The target is superoxide dismutase.

Target sequence: MAQVHEQKAAAGSQTKHTLPELPYDFGALEPYIDTQTMQIHHGKHHQAYVTNLNNALNKHPELLNKSLEDLLRGISSIPEDIRTAVRNHGGGHHNHSLFWTIMAPAGKGGGGEPTGALVDAIKRTFGDFAKFKEQLSAAATSQFGSGWAWLTVSNGKLEIAGRPNQDSSLMENKTPILGLDVWEHAYYLKYQNRRPDYATAWWNVVNWREVGRRYDAAK

Starting minibinder sequence: MKHKLTLEEMVKLFLKMLKIAREFKREGKYKNTRDYKHTERELVDDIEMIKKDSGGKLNHYKI

Predicted complex (target, then binder):
Amino acid sequence: MAQVHEQKAAAGSQTKHTLPELPYDFGALEPYIDTQTMQIHHGKHHQAYVTNLNNALNKHPELLNKSLEDLLRGISSIPEDIRTAVRNHGGGHHNHSLFWTIMAPAGKGGGGEPTGALVDAIKRTFGDFAKFKEQLSAAATSQFGSGWAWLTVSNGKLEIAGRPNQDSSLMENKTPILGLDVWEHAYYLKYQNRRPDYATAWWNVVNWREVGRRYDAAK
Amino acid sequence: MKHKLTLEEMVKLFLKMLKIAREFKREGKYKNTRDYKHTERELVDDIEMIKKDSGGKLNHYKI
């Protein structure tokens, strides 16, 4: 009878993708990202991407065996009837799953400067850390409408790019290792139209150990 | 762990933000009309999402 319980759950819906737990409490990024934003951003916005992704994939159950990264890297092979939904909701799910991990409480893993091999890569590509921060912040503030500013790795090279909406760098075979969410829902409760203030504050919570780990894996 | 926001508290927060965005538009604090319309659409979409999640119980809150 144990299989009956599992089969009933599976027959009712396919929920391969799930909302990851935050690695810290909702208030852990204060005063730089407010508690209410974290509660809504994770519990409503990210959850909606997960739910809508699963709904789309249930129309083509064979795709439930693919990882989120494989779905995005192979976006052109996704059936046309769900391709936009997988792009938008799969991108949203992947982007936010990364976002929580590359932040940490200020002074408890958040803030400061990169270490390890990433330091030399930033110097080679952007000149120094200050110039890198200026360029990523500019990408965030110049991104028209909703989107993200990304630091990506491709063929061992770092690149900064703004991307609209929830478009994933994986769709172009570039590996994101650091990103700043500039959708209004990411900052509007605390910062309103002051996206530059949000971007400035965010540097205090960047988890450079995790970004460095992601760089090492992607280079 | 502090108080978890209810759906009603969420919709009230977004309505407050929409009011602020409308005030900023009237005060000329948006660079252009497209920036305002994008912000307005995002806030309205969030409100509609919360209303849908409530099963319509919050539909009396007007945009």

All structures and binding effects described here are computed, and would need experiments to confirm them.

## Mutant 1

Here F24N/Y30F is examined. Predicted binding is greatly enhanced. The binder's two positions trade roles: Asn24, on helix 1, takes over Tyr30's hydrogen bond to target Tyr188, while Phe30, in the following loop, replaces Phe24 against target Asn193. This arrangement may suit the site better, though neither substitution can be credited alone. The mutant becomes the parent.

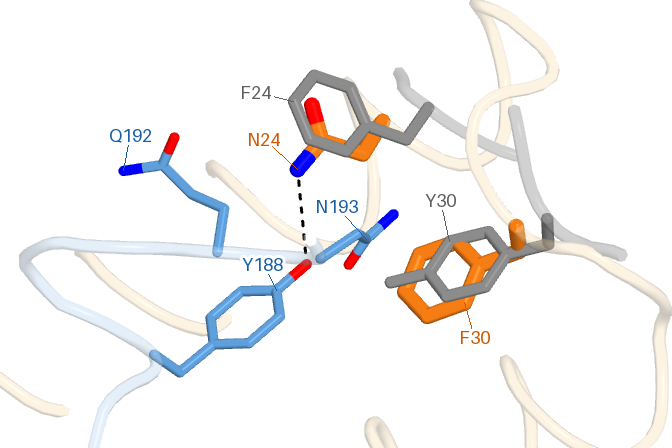
F24N/Y30F near target Tyr188, Gln192 and Asn193, with old side chains gray, new ones orange and target residues blue. In every panel, a dashed line is a polar contact in that particular model; the text goes by what most predictions agree on, which may be fewer bonds.

## Mutant 2

The K16E/I20L/K29L variant is predicted to bind far worse than the parent. The binder adopts a different pose. Its residue 16, now opposite in charge, moves from target Leu189 to Tyr188, residue 20 leaves target Gln192, and residue 29 loses its backbone hydrogen bond to target Asn193. With so much rearranged, the cause is unclear. The parent stays.

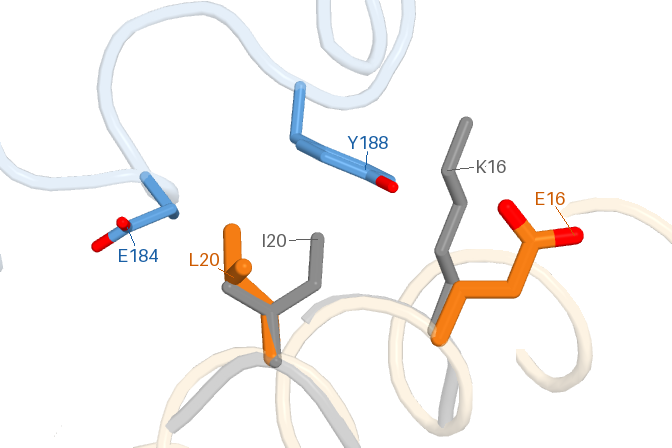
I20L and K16E near target Glu184 and Tyr188, with the old binder laid onto the new pose.

## Mutant 3

Next is K4N/R34V/D46Y, predicted to be far looser than the parent. In the parent, Arg34 lies against target Phe144 and Asp46 hydrogen-bonds to target His45, while Lys4 only grazes the target. The mutant cannot be placed reliably, so there are no new contacts to explain the result. It is set aside.

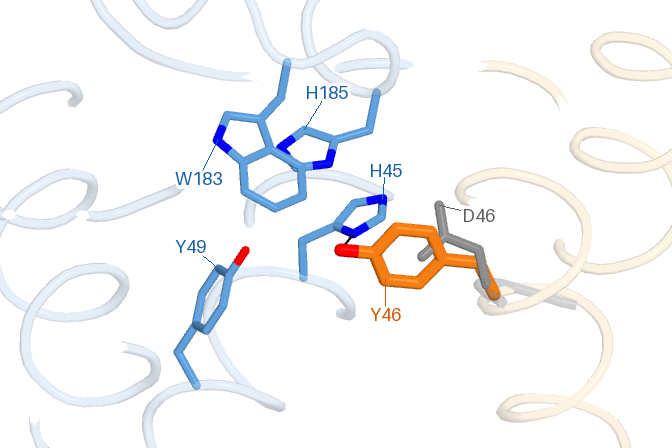
D46Y with target His45, Tyr49, Trp183 and His185.

## Mutant 4

After L43F, predicted binding improves. Leu43, on the binder's helix 2, has no consistent target contact, whereas phenylalanine reaches target Glu184, His185 and Tyr188. The larger, flat ring probably fills space that leucine leaves empty. Because it comes alone, this substitution earns the credit, and it joins the parent.

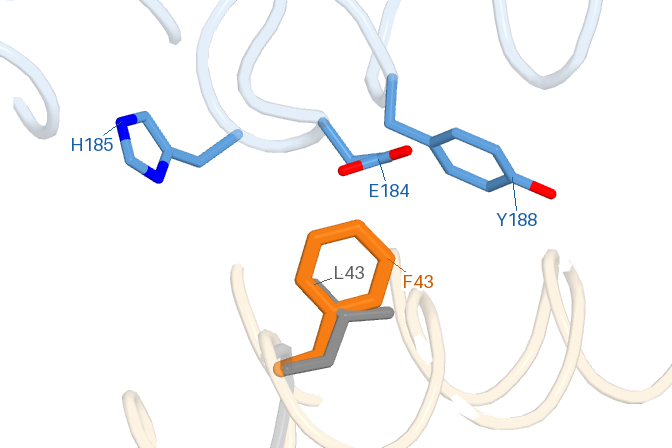
L43F with target Glu184, His185 and Tyr188.

## Mutant 5

The K2H/F14S/I20L variant, modelled with the target, seems a stronger binder. Where Lys2 has no lasting contact, binder His2 hydrogen-bonds to target Asp25 and rests against Phe26 and Thr35. Binder Ser14 gives up most of Phe14's contact, and Leu20 keeps the partners of Ile20. Anchoring the N-terminus may outweigh the losses, but the effects cannot be separated. All three substitutions are carried forward.

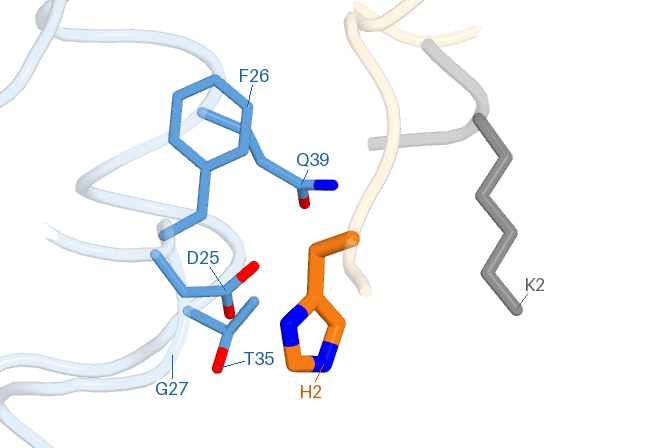
K2H near target Asp25, Phe26 and Thr35, with the old binder laid onto the new pose.

## Mutant 6

By the model's account, H2F/M17F/F30S likely diminishes binding. Binder Phe2 can hydrogen-bond to target Asp25 only through its backbone, and the small Ser30 loses touch with target Asn193. Binder Phe17 newly reaches target Ile40 and His185, but added contact in one place does not guarantee a better interface overall. The parent is retained.

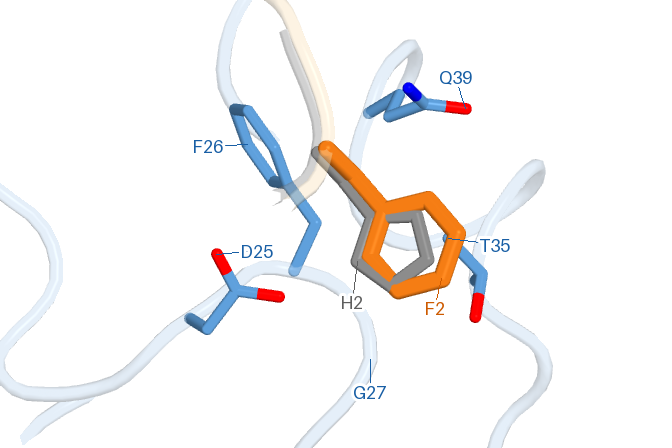
H2F with target Asp25, Phe26, Gly27 and Thr35.

## Mutant 7

Here F30L/E42W/I50D is examined. Predicted binding is greatly diminished. Binder Glu42 hydrogen-bonds to target Ser146 and His185 and to the backbone of Glu184 and His185. Tryptophan offers only packing in exchange. That loss is a plausible cause, since binder Leu30 still meets target Asn193 and Asp50 adds a salt bridge to target Lys44. None of the substitutions is kept.

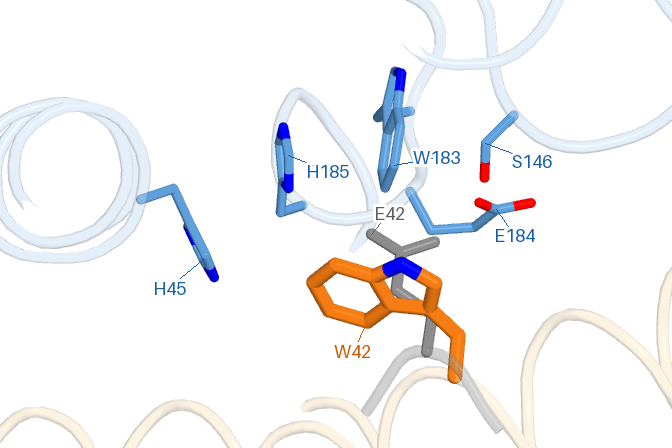
E42W with target His45, Ser146, Trp183, Glu184 and His185.

## Mutant 8

The L13Q/F30E/E42N variant is expected to bind much worse. Binder Asn42 removes a negative charge close to target Glu184, which might seem helpful, but this shorter side chain loses the hydrogen bonds to target His185. Binder Glu30 also leaves target Asn193. Either loss could matter, and Gln13's new hydrogen bond to the backbone of target Gln36 apparently cannot compensate. The parent stands.

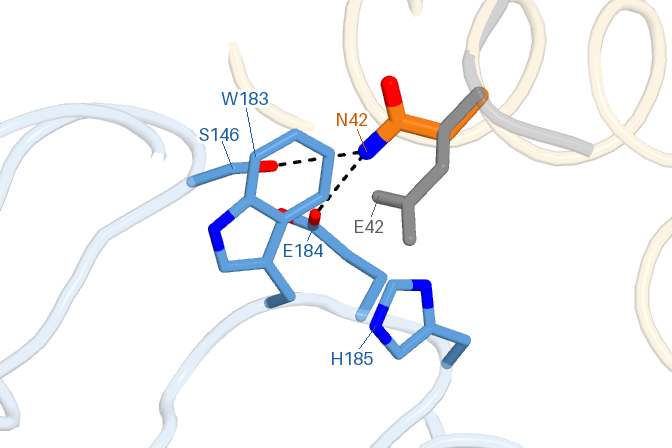
E42N with target Ser146, Trp183, Glu184 and His185.

## Mutant 9

Next is M1K/K29T/D46Y, probably indistinguishable from the parent in computed binding. Binder Tyr46 trades aspartate's salt bridge to target Lys44 and hydrogen bond to His45 for packing against His45 and His185. Binder Asp53 now pairs with that lysine, perhaps compensating, and Thr29 adds a hydrogen bond to target Asn193. D46Y is thus tolerated here, although it also appears in mutant 3. The parent stays.

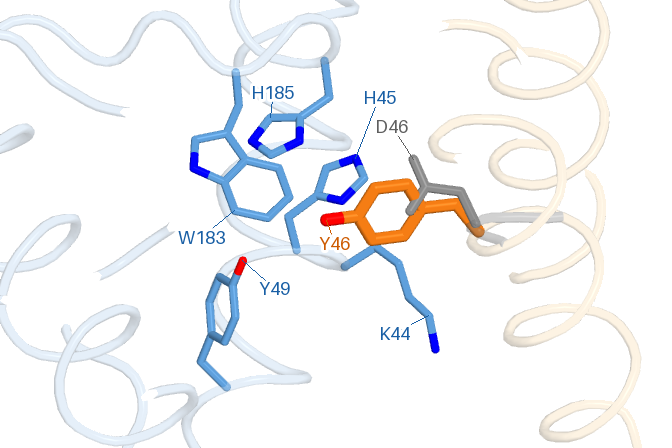
D46Y with target Lys44, His45 and His185.

## Mutant 10

After L13Y/A21I, predicted binding falls sharply. Both binder positions keep their target partners, Gln36 and Ile40 for residue 13 and Tyr188 for residue 21, so the direct contacts explain little. Elsewhere, binder Lys29 and Glu42 lose hydrogen bonds to target Asn193 and Ser146, respectively, suggesting that the added bulk disturbs the fit. The mutant is dropped.

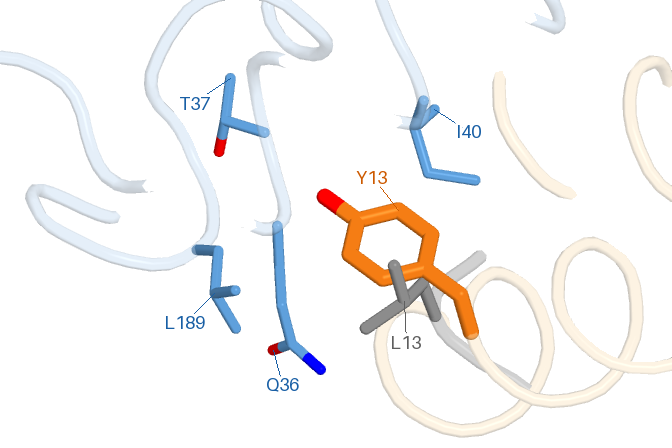
L13Y with target Gln36, Thr37, Ile40 and Leu189.

## Mutant 11

The K29L variant, modelled with the target, seems no different as a binder. Binder residue 29 hydrogen-bonds to target Asn193 through its backbone, which leucine supplies as well as lysine does. This hints that K29L alone does not account for mutant 2. The parent keeps Lys29.

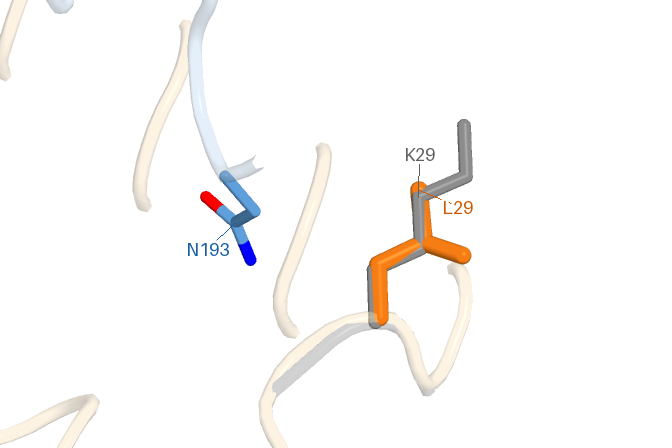
K29L with target Asn193.

## Mutant 12

By the model's account, H2N likely has little effect on binding. Binder Asn2 gives up histidine's hydrogen bond to target Asp25 but bonds to the backbone of target Phe26 and Gly27. This target loop apparently accepts more than one polar partner. His2 remains in the parent.

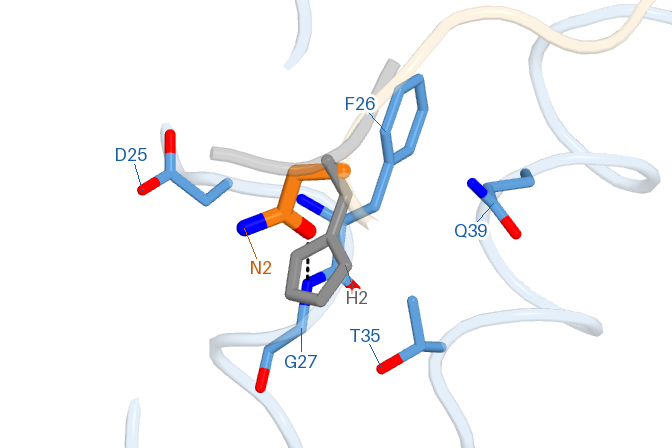
H2N with target Asp25, Phe26 and Gly27.

## Mutant 13

Here N24D is examined. Predicted binding is essentially unaffected. Aspartate has nearly the shape of asparagine, and it keeps the hydrogen bond to target Tyr188 while adding another to Gln192. Binder Phe30 loses contact with target Asn193, perhaps offsetting that gain. The parent keeps Asn24.

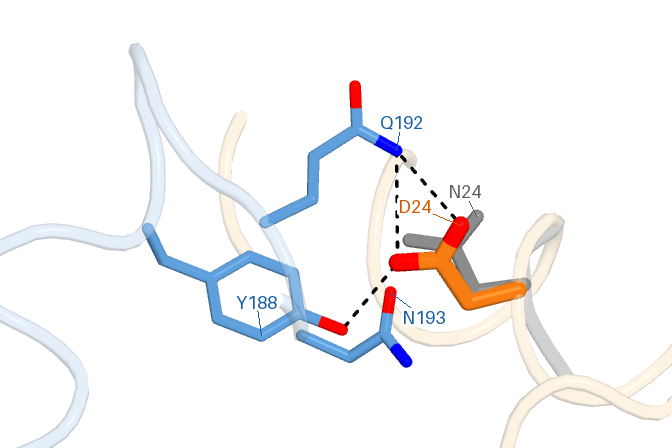
N24D with target Tyr188, Gln192 and Asn193.

## Mutant 14

The M10Y variant is predicted to bind about as well as the parent. Tyrosine covers target Ile40, Gly43 and Lys44 as methionine does, and adds a hydrogen bond to the Gly43 backbone. Such bonds often gain little because they replace bonds to water, and binder Asp46 also loses its salt bridge to target Lys44. Met10 stays.

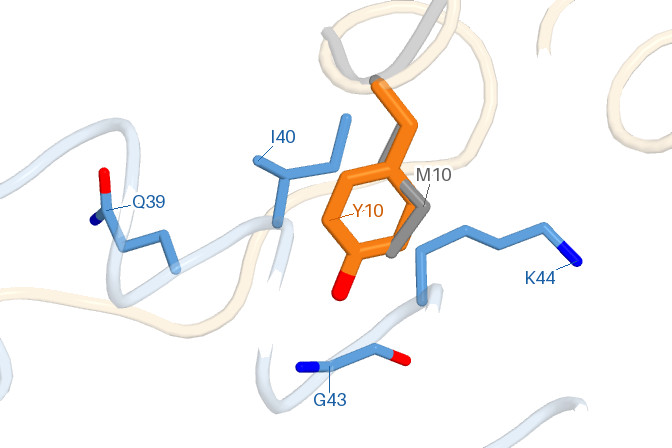
M10Y with target Ile40, Gly43 and Lys44.

## Mutant 15

Next is L13I/N59K, probably level with the parent in computed binding. Binder Ile13, as large and nearly as hydrophobic as leucine, still meets target Gln36 and Ile40 and also touches Leu189. Binder residue 59 makes no regular target contact in either form. Neither substitution is adopted.

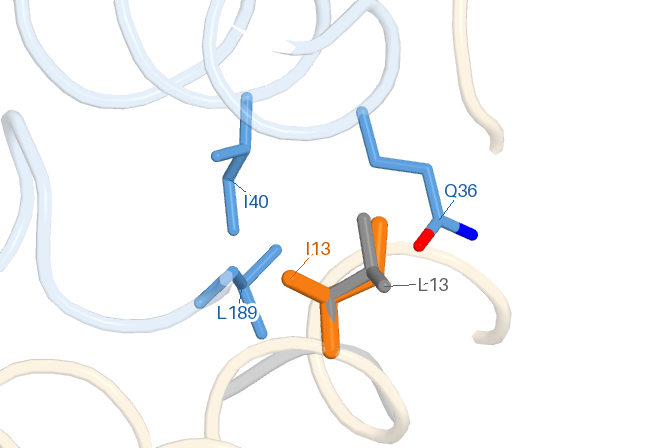
L13I with target Gln36, Ile40 and Leu189.

## The resulting design

The best design is mutant 5, which carries K2H/F14S/I20L/F24N/Y30F/L43F. It is predicted to bind far better than the start, with a confidently modelled interface.

Final sequence: MHHKLTLEEMVKLSLKMLKLARENKREGKFKNTRDYKHTEREFVDDIEMIKKDSGGKLNHYKI

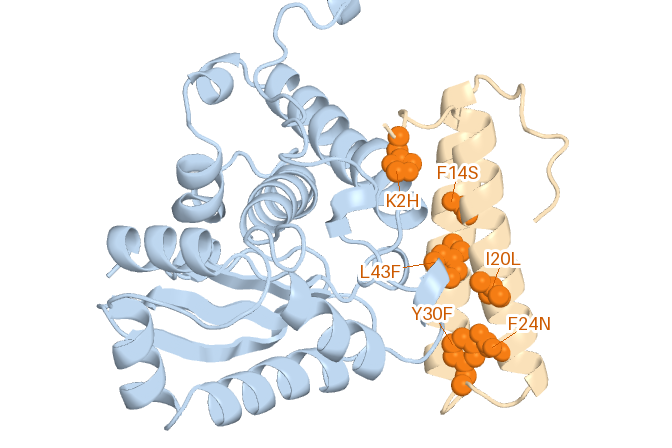
The final complex, with the target pale blue, the binder pale orange and side chains that differ from the start as orange spheres.

The predictions favor a binder that combines packing with hydrogen bonds along the target's Trp183 to Asn193 stretch. The clearest preference is phenylalanine over leucine at binder position 43. Grouped substitutions also point to glutamate at 42, reaching target Ser146 and His185, and to a small hydrogen-bonding residue at 24 paired with phenylalanine at 30. Asparagine and aspartate both serve at 24.

Elsewhere, the predictions favor histidine or asparagine at binder position 2, facing the target's Asp25 to Gly27 loop. Near target Ile40, they accept methionine or tyrosine at binder position 10 and leucine or isoleucine at 13. Position 29 bonds through its backbone and can vary.

The changes to avoid, each seen only in combination, are replacing binder Glu42 with tryptophan or asparagine, putting serine or glutamate at 30, and enlarging 13 and 21 together.